Engineer: The target is a C-type lectin domain-containing protein from Siluriformes, with this sequence: MSRNWVLVKEKKTWEEAQEYCRMNYNVLASQTSAMQELAKIEAGQSETVSVWLGLRFLDGKWFWLNKESPNSSVSLPPCPAQNYHCGARNIYTQAWENRHCNEKLNFICY

The starting nanobody, numbered sequentially along its chain, is: QVQLVESGGGLVQPGGSLRLSCAASGFTGEIVAMAWFRQAPGKEREGVSWLKIRDGSTTYVDSVKDRFTISRHNANNTVYLQMNMLKPEDTAIYYCAAFEREKSRDYIVYKLYWGQGTQVTVSS

Predicted complex (target, then binder):
């Protein structure tokens, strides 16, 4: 079976990106080990250094929008500042980042 | 129709060797990487080795480093995994994977394809 990830080279806020993915595909992507390796191989294809993923802080925890808990490799602050509840991946360093949700980044739909 | 066909699995004693093959065909986009993954009973599928097609560079998970070698036959879509000094913990179904890219101006579609898998069993 194949899985499809779509890097969208438009810059959108997290909420705009999620709505775009919801309307045109399914959801902002969650990270798998396969996608992590693809991101390393394809670093430089996005116009932004970091890309939005479907990672959000809700109810005291970080969650993937597909309702999966993040694995232990997702290192993000346990008490992110207001408006910094949105998760991104730096495609060059592979770091997890909590960023201001109104920042406009490229994003990955699934 | 995209196809990945693995072969070369089997039963082998600890310390033995196996060579897995994966023949890939039917792609319409660019293959940017090929990889081997494995899944042991009760565990999640994990990456083992990756081959980046553009430059031929390879990477390995630490547990197989210096024992496994991923390679590609010149100019085609067949990849191999040479597995040496096999251990019982290498027992798993091994899957070939291919990462296909289709680019357009405004977005890039990545597709991950899997083979059906080939069983490797290392036991005394």
């Amino acid at each position: 079976m194949s899985r499809n990830w779509v890097l969208v080279k438009e810059k959108k806020t997290w909420e705009e990106a999620q709505e775009y993915c919801r309307m045109n595909y399914n959801v902002l992507a969650s990270q798998t080990s396969a996608m992590q390796e693809l991101a390393k191989i394809e670093a430089g294809q996005s116009e932004t250094v970091s890309v939005w993923l479907g990672l959000r802080f809700l109810d005291g925890k970080w969650f993937w929008l597909n309702k999966e808990s993040p694995n232990s490799s997702v290192s993000l602050p346990p008490c992110p500042a207001q408006n910094y509840h949105c998760g991104a991946r730096n495609i060059y360093t592979q770091a997890w980042e909590n960023r201001h949700c109104n920042e406009k980044l490229n994003f990955i739909c699934y | 129709q995209v196809q990945l066909v693995e072969s070369g699995g089997g039963l082998v004693q600890p310390g033995g060797s196996l060579r897995l093959s994966c023949a890939a065909s039917g792609f319409t986009g660019e293959i940017v990487a090929m990889a081997w993954f494995r899944q042991a009973p009760g565990k999640e599928r994990e990456g083992v080795s990756w081959l980046k097609i553009r430059d031929g560079s390879t990477t390995y998970v630490d547990s197989v480093k210096d024992r496994f070698t991923i390679s590609r036959h010149n100019a085609n879509n067949t990849v191999y995994l040479q597995m040496n000094m096999l251990k019982p913990e290498d027992t798993a179904i091994y899957y070939c994977a291919a990462f296909e890219r289709e680019k357009s101006r405004d977005y890039i579609v990545y597709k991950l394809y899997w083979g059906q898998g080939t069983q490797v069993t290392v036991s005394s």

Analyst: All structures and binding effects here are computed predictions, not laboratory measurements.

Engineer: Is predicted binding lower or higher after the binder edits p.Val32Ala + p.Trp50Phe + p.Phe99Gly + p.Leu112Phe?

Analyst: Much lower, and the mutant has no reliable pose. The original side chains touch the target's Glu42, Glu37, Ala34 with Leu38, and Trp5, respectively. Shrinking the first three probably strips away packing, but no single edit can be blamed. The starting design remains the template for further edits.

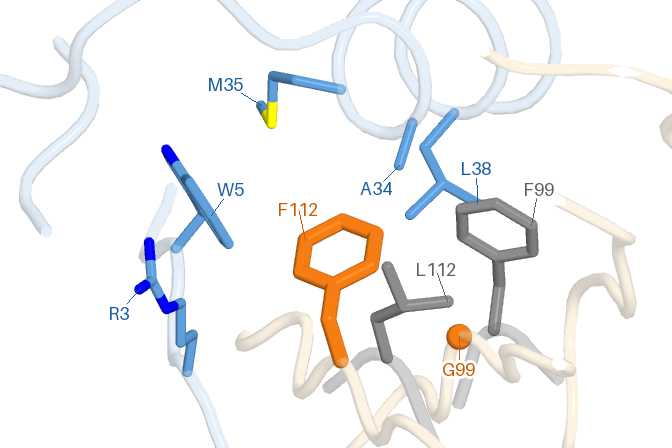
Binder edits p.Leu112Phe + p.Phe99Gly near target Trp5, Ala34 and Leu38, with old side chains gray, new ones orange and target residues blue. Throughout, dashed lines are the polar contacts of just the one model drawn; the discussion ignores those that don't recur across predictions.

Engineer: Rate p.Ala33Trp + p.Asp106Lys + p.Leu112Asn + p.Tyr113Leu as positive, negative or null for affinity.

Analyst: Negative, by prediction. Lys106 adds a salt bridge to target Glu10, and Asn112 a backbone hydrogen bond to target Ser2. But binder Val32, Phe37 and Trp50 lose their packing. Bulky Trp33, which only grazes target Ile41, may displace them; position 113 stays off the interface.

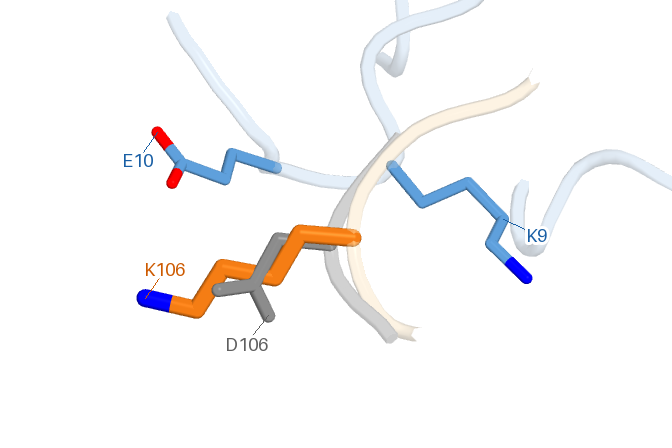
Binder p.Asp106Lys beside target Lys9 and Glu10.

Engineer: Does p.Val109Asn + p.Tyr110Lys gain or lose affinity compared with the template?

Analyst: It is predicted to lose heavily, with no dependable pose. In CDR3, Val109 rests against target Val6, while Tyr110 pairs with the backbone of target Trp5, contacts Trp5, Leu38 and Glu42, and hydrogen-bonds to Glu42. Polar replacements probably suit these largely hydrophobic surroundings poorly.

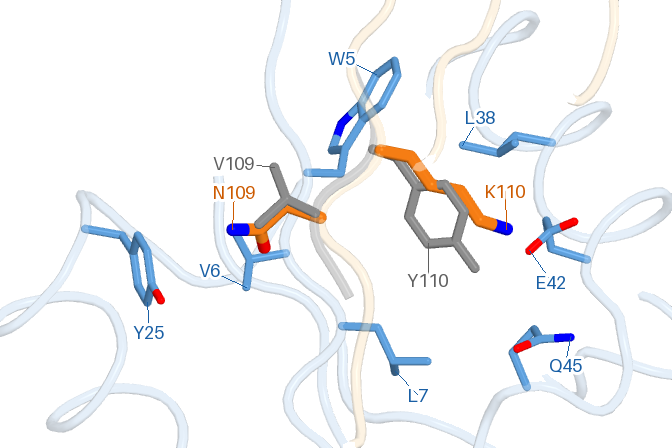
Binder p.Tyr110Lys + p.Val109Asn, laid onto the earlier pose, near target Trp5, Val6, Leu38 and Glu42.

Engineer: Should I expect p.Ile31Val + p.Tyr107Val to leave binding intact, or change it?

Analyst: Expect a change for the better, making this mutant the template. CDR3's Tyr107 contacts target Val6, whereas Val107 reaches both Val6 and Val8. Valine favors extended backbones and plausibly fits this target strand well. Position 31 makes no lasting contact either way, though its contribution cannot be separated.

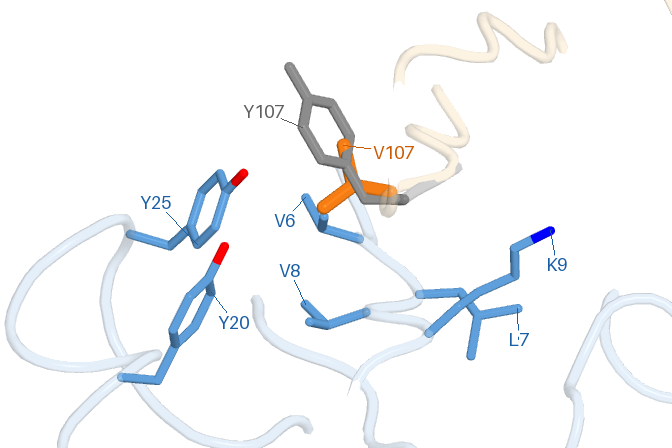
Binder p.Tyr107Val beside target Val6 and Val8.

Engineer: Would p.Lys111Arg likely compromise the binder's hold?

Analyst: Unlikely; the predicted hold stays about the same. Lys111 brushes target Arg3 and Asn4, and arginine settles against Asn4. The charge is conserved, and the extra contact seems to matter little. The template stands.

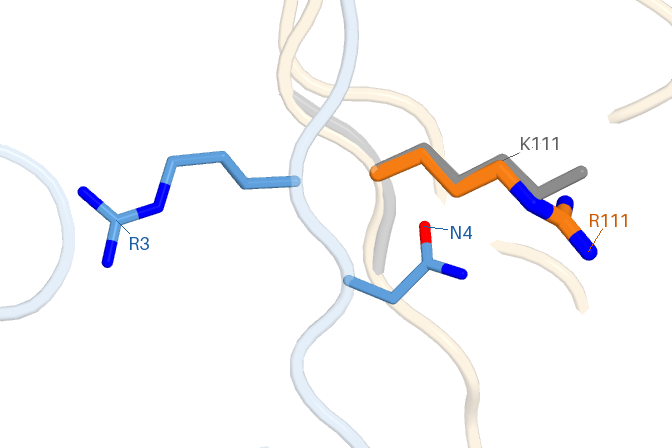
Binder p.Lys111Arg near target Arg3 and Asn4.

Engineer: Consider p.Asp106Arg + p.Lys111Asn. Does it raise, lower or preserve binding?

Analyst: It roughly preserves predicted binding, so the template stays. Arg106 replaces a like-charge approach to target Glu10 with a salt bridge and keeps the backbone bond to target Lys9. Asn111 skims the target as lysine does. Solvent-exposed salt bridges often contribute little, which may apply here.

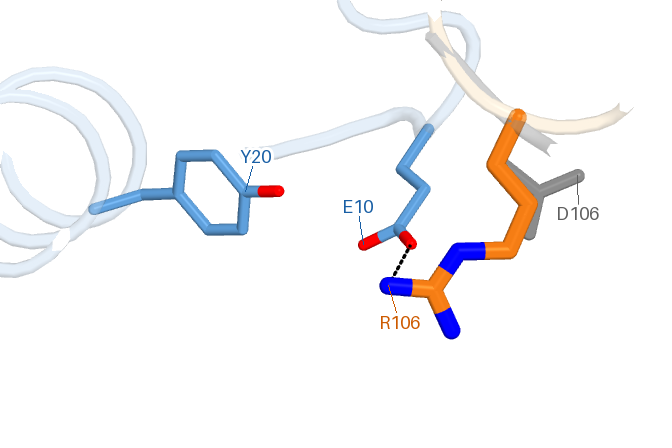
Binder p.Asp106Arg near target Glu10 and Tyr20.

Engineer: Is binding lower or higher after p.Thr28Lys + p.Val32Thr + p.Trp50Pro + p.Lys111Arg?

Analyst: Higher, as modelled, and this becomes the template. In CDR1, Thr32 hydrogen-bonds to target Glu42, which valine only grazes in the previous template. In CDR2, Pro50 keeps tryptophan's contact with target Glu37 and adds Ile41. Framework Phe37 gains target Ser33 and Glu37, and framework Arg45 makes a backbone hydrogen bond to Ser33, suggesting closer seating. Lys28 and Arg111 make little or no contact. These edits share the credit.

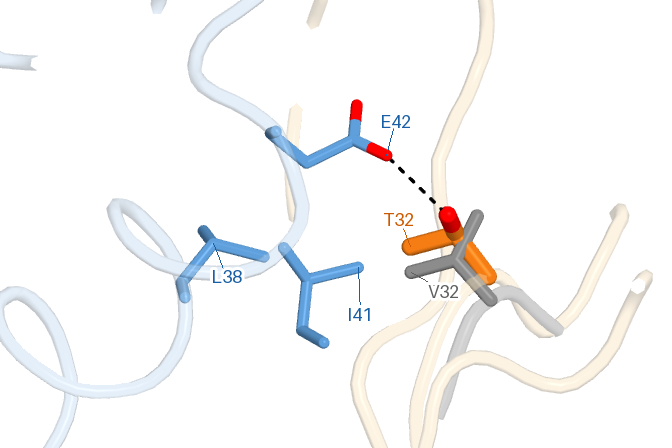
Binder p.Val32Thr near target Leu38, Ile41 and Glu42.

Engineer: How does the reversal p.Pro50Trp rate for affinity?

Analyst: Strongly negative, the predictions say. Tryptophan touches target Glu37 but not Ile41, and the framework loses its contacts with target Ser33 and Ala34. This isolates position 50: compact proline probably lets the binder approach a helical surface that the large ring holds away.

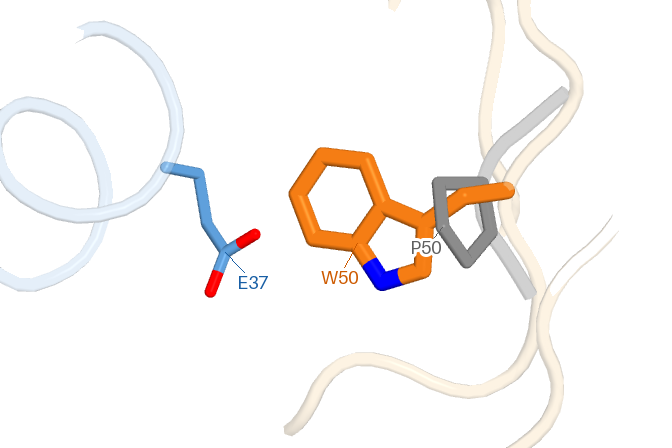
Binder p.Pro50Trp near target Glu37, with the old binder laid onto the new pose.

Engineer: Does p.Ala33Ser + p.Tyr110Phe gain or lose affinity?

Analyst: It loses a great deal of predicted affinity. Phe110 keeps the ring contacts and adds target Leu7, but lacks the hydroxyl that bonds to target Glu42. Binder Thr32 also loses its packing against Glu42. The missing hydroxyl is a plausible cause, although Ser33 puts a polar group against target Ile41 and may contribute.

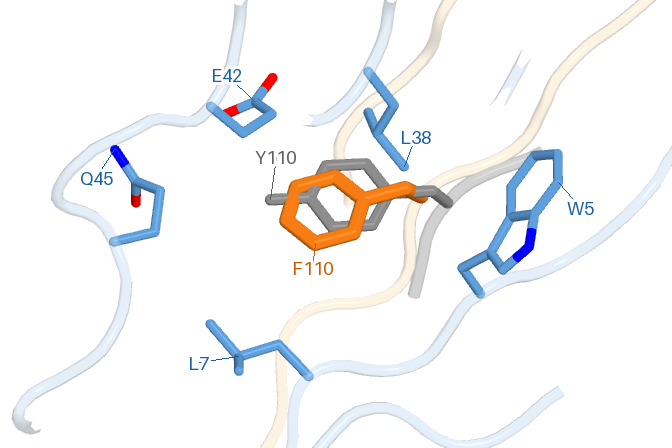
Binder p.Tyr110Phe among target Trp5, Leu7, Leu38 and Glu42.

Engineer: Should p.Lys52Arg + p.Ser57Phe + p.Phe99Ile + p.Val107Ala leave binding intact, or change it?

Analyst: The predicted change is for the worse. Arg52 adds a hydrogen bond to the backbone of target Ile41, which Phe57 merely skims. Meanwhile Ile99 keeps target Leu38 but gives up Trp5 and Ala34, and Ala107 scarcely reaches target Val6 and Val8. The lost hydrophobic contact probably outweighs the new bond.

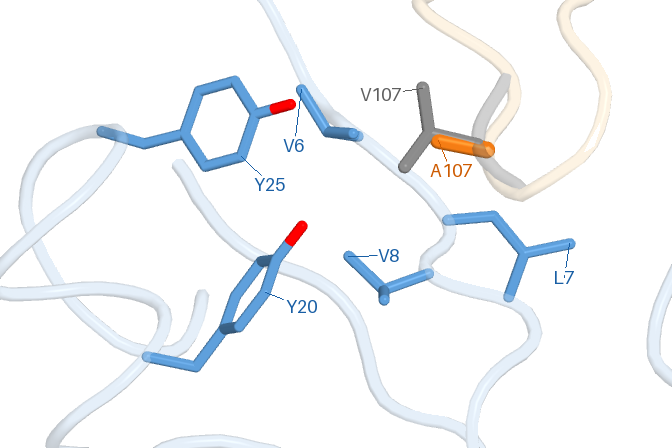
Binder p.Val107Ala near target Val6, Leu7 and Val8.

Engineer: Would p.Asp106Tyr + p.Tyr110His compromise the hold?

Analyst: Yes, severely, according to the prediction. Both positions keep their backbone bonds, and Tyr106 removes the like charge near target Glu10. However, the shorter His110 makes no hydrogen bond to target Glu42, and binder Phe99 slips off target Trp5 and Ala34. Position 110 is the likelier cause, though it is not isolated.

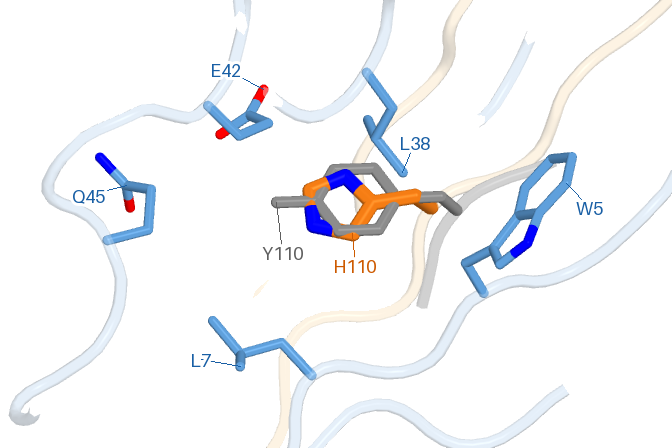
Binder p.Tyr110His among target Trp5, Leu38 and Glu42.

Engineer: Take p.Tyr110Asp alone. Does it raise, lower or preserve binding?

Analyst: It sharply lowers predicted binding, leaving no trustworthy pose. Aspartate removes the ring lying against target Trp5 and Leu38 and would bring a negative charge toward target Glu42. Together with the other replacements, this suggests the site needs both tyrosine's ring and its hydroxyl.

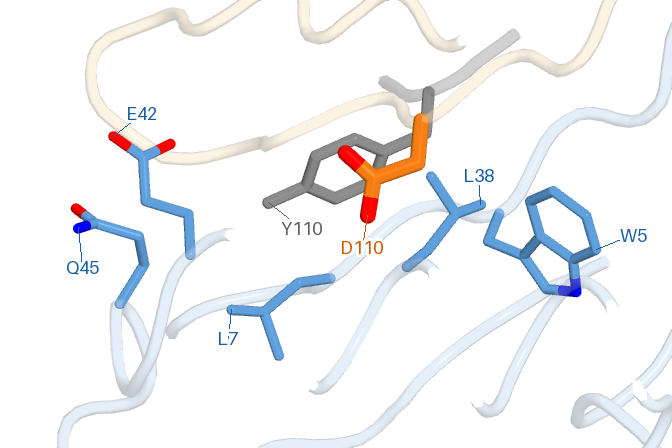
Binder p.Tyr110Asp near target Trp5, Leu38 and Glu42.

Engineer: Is binding lower or higher after p.Phe99Pro?

Analyst: Far lower, as computed. Phe99, at the base of CDR3, spans target Trp5, Ala34 and Leu38; proline reaches only Leu38. Binder Thr32, Phe37 and Pro50 also lose contacts. Like the glycine and isoleucine mutants, this suggests a large ring is needed to bridge the target's strand and helix.

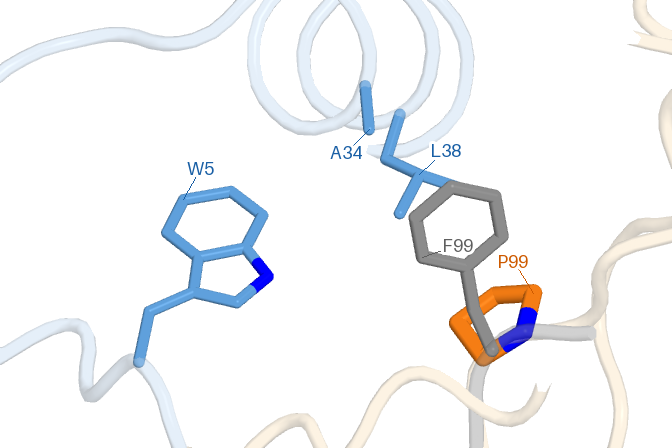
Binder p.Phe99Pro near target Trp5, Ala34 and Leu38.

Engineer: Rate p.Ile108Val + p.Arg111Asn for affinity.

Analyst: Very negative, in the model. Val108 keeps its backbone bond and packing with target Leu7 but no longer reaches Gln45, and binder Phe99 and Tyr110 lose their packing against target Trp5. Asn111 gains a hydrogen bond to target Asn4. Since Asn111 appears in an earlier neutral mutant, the shortened side chain at 108 is the stronger suspect.

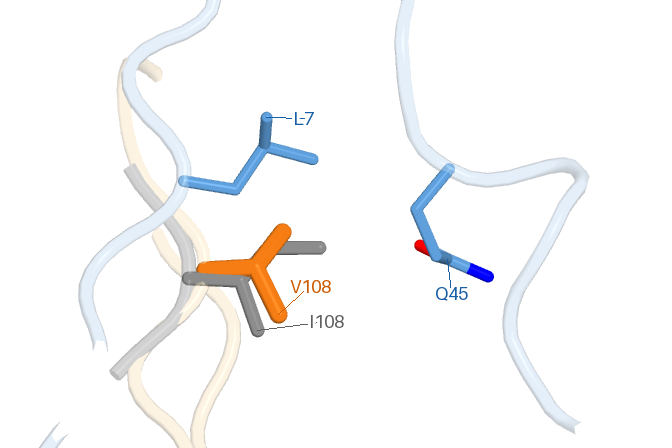
Binder p.Ile108Val beside target Leu7 and Gln45.

Engineer: Does p.Val109Asn on its own gain or lose affinity?

Analyst: It is expected to lose affinity. Valine lies against target Val6, whereas asparagine only brushes Trp5 and Val6. Binder Phe99 also leaves target Trp5, and framework Trp114 leaves target Ala34. A polar amide is probably a poor partner for this hydrophobic stretch of strand.

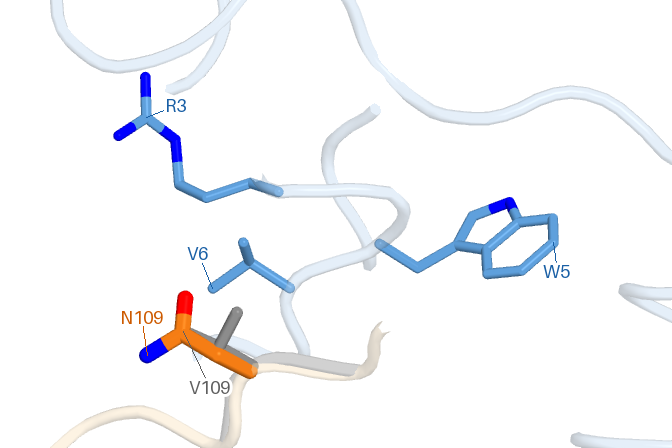
Binder p.Val109Asn near target Trp5 and Val6.

Engineer: Should I expect p.Thr59Val to change binding?

Analyst: Expect it to stay essentially intact. These similarly shaped side chains both just graze target Lys40, so the hydroxyl seems dispensable. Binder Pro50 gains contact with Lys40, while Trp114 loses target Ala34. The template keeps threonine.

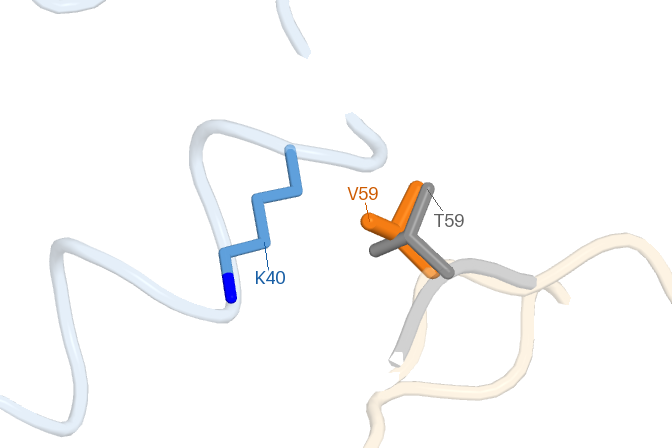
Binder p.Thr59Val near target Lys40.

Engineer: Would p.Ser57Phe by itself compromise the hold?

Analyst: Unlikely; the hold is predicted to tighten, and this mutant becomes the template. Serine in CDR2 hardly reaches target Ile41, while phenylalanine lies against it, probably burying more hydrophobic surface. The earlier weaker mutant containing Phe57 therefore likely suffers from its accompanying edits.

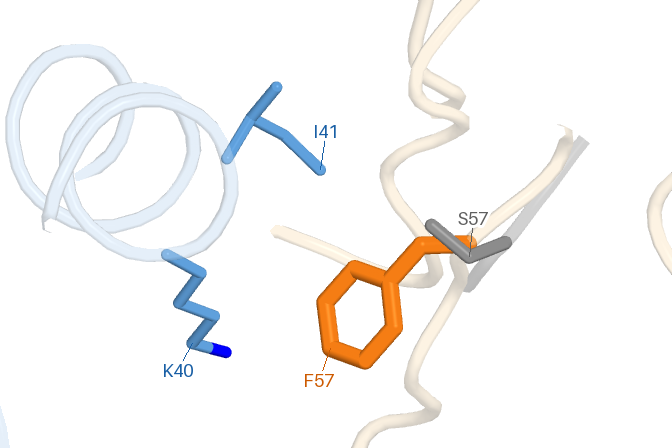
Binder p.Ser57Phe beside target Lys40 and Ile41.

Engineer: Consider p.Ala33Leu. Does it raise, lower or preserve binding?

Analyst: It lowers predicted binding. Leucine keeps alanine's contact with target Ile41 and adds Leu38, but binder Pro50 loses target Glu37 and Ile41. The larger side chain probably props the surfaces apart, as the tryptophan mutant also suggests.

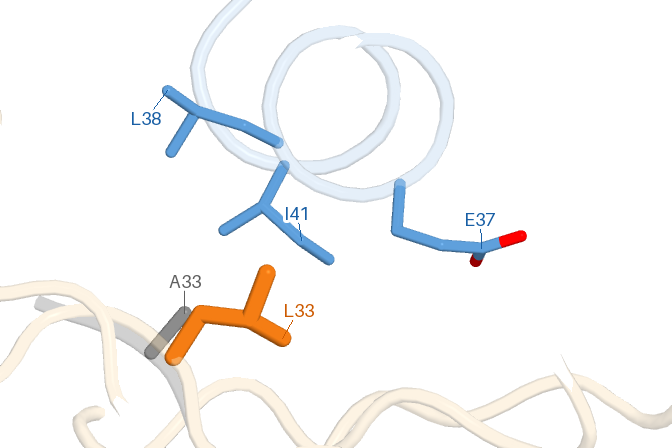
Binder p.Ala33Leu near target Glu37, Leu38 and Ile41.

Engineer: Which design comes out best overall?

Analyst: The current template, carrying p.Thr28Lys + p.Ile31Val + p.Val32Thr + p.Trp50Pro + p.Ser57Phe + p.Tyr107Val + p.Lys111Arg. It is predicted to bind far better than the start, with a confidently modelled interface. Its sequence is: QVQLVESGGGLVQPGGSLRLSCAASGFKGEVTAMAWFRQAPGKEREGVSPLKIRDGFTTYVDSVKDRFTISRHNANNTVYLQMNMLKPEDTAIYYCAAFEREKSRDVIVYRLYWGQGTQVTVSS

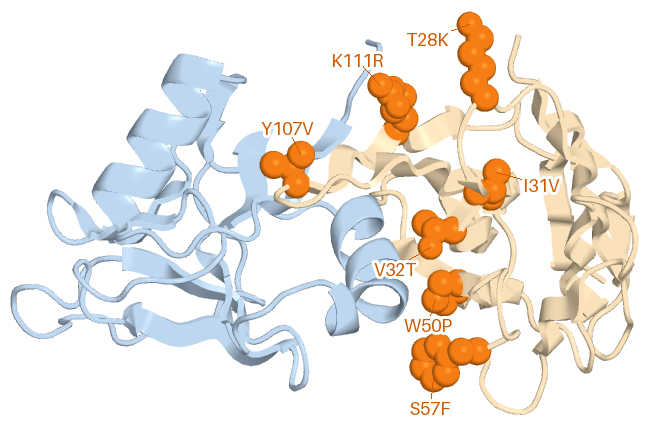
The final complex, with the target pale blue, the binder pale orange and side chains that differ from the start as orange spheres.

Engineer: What does this target want from a binder?

Analyst: The predictions favor a CDR3 that pairs backbone to backbone with the target's strand around Trp5 to Lys9, presenting hydrophobic Val107, Ile108 and Val109. They favor Phe99 spanning target Trp5, Ala34 and Leu38, and Tyr110 supplying both a ring and a hydroxyl for target Glu42. Binder Thr32 and Arg101 also engage Glu42, although neither is tested alone.

Against the target's helix, they favor small Ala33 and compact Pro50, which seem to let the framework approach, with Phe57 covering target Ile41. Binder positions 59, 106 and 111 appear more tolerant, and a salt bridge to target Glu10 brings no evident predicted gain. The changes to avoid are bulk at binder positions 33 and 50, smaller side chains at 99 and probably 108, a polar residue at 109, and replacing Tyr110.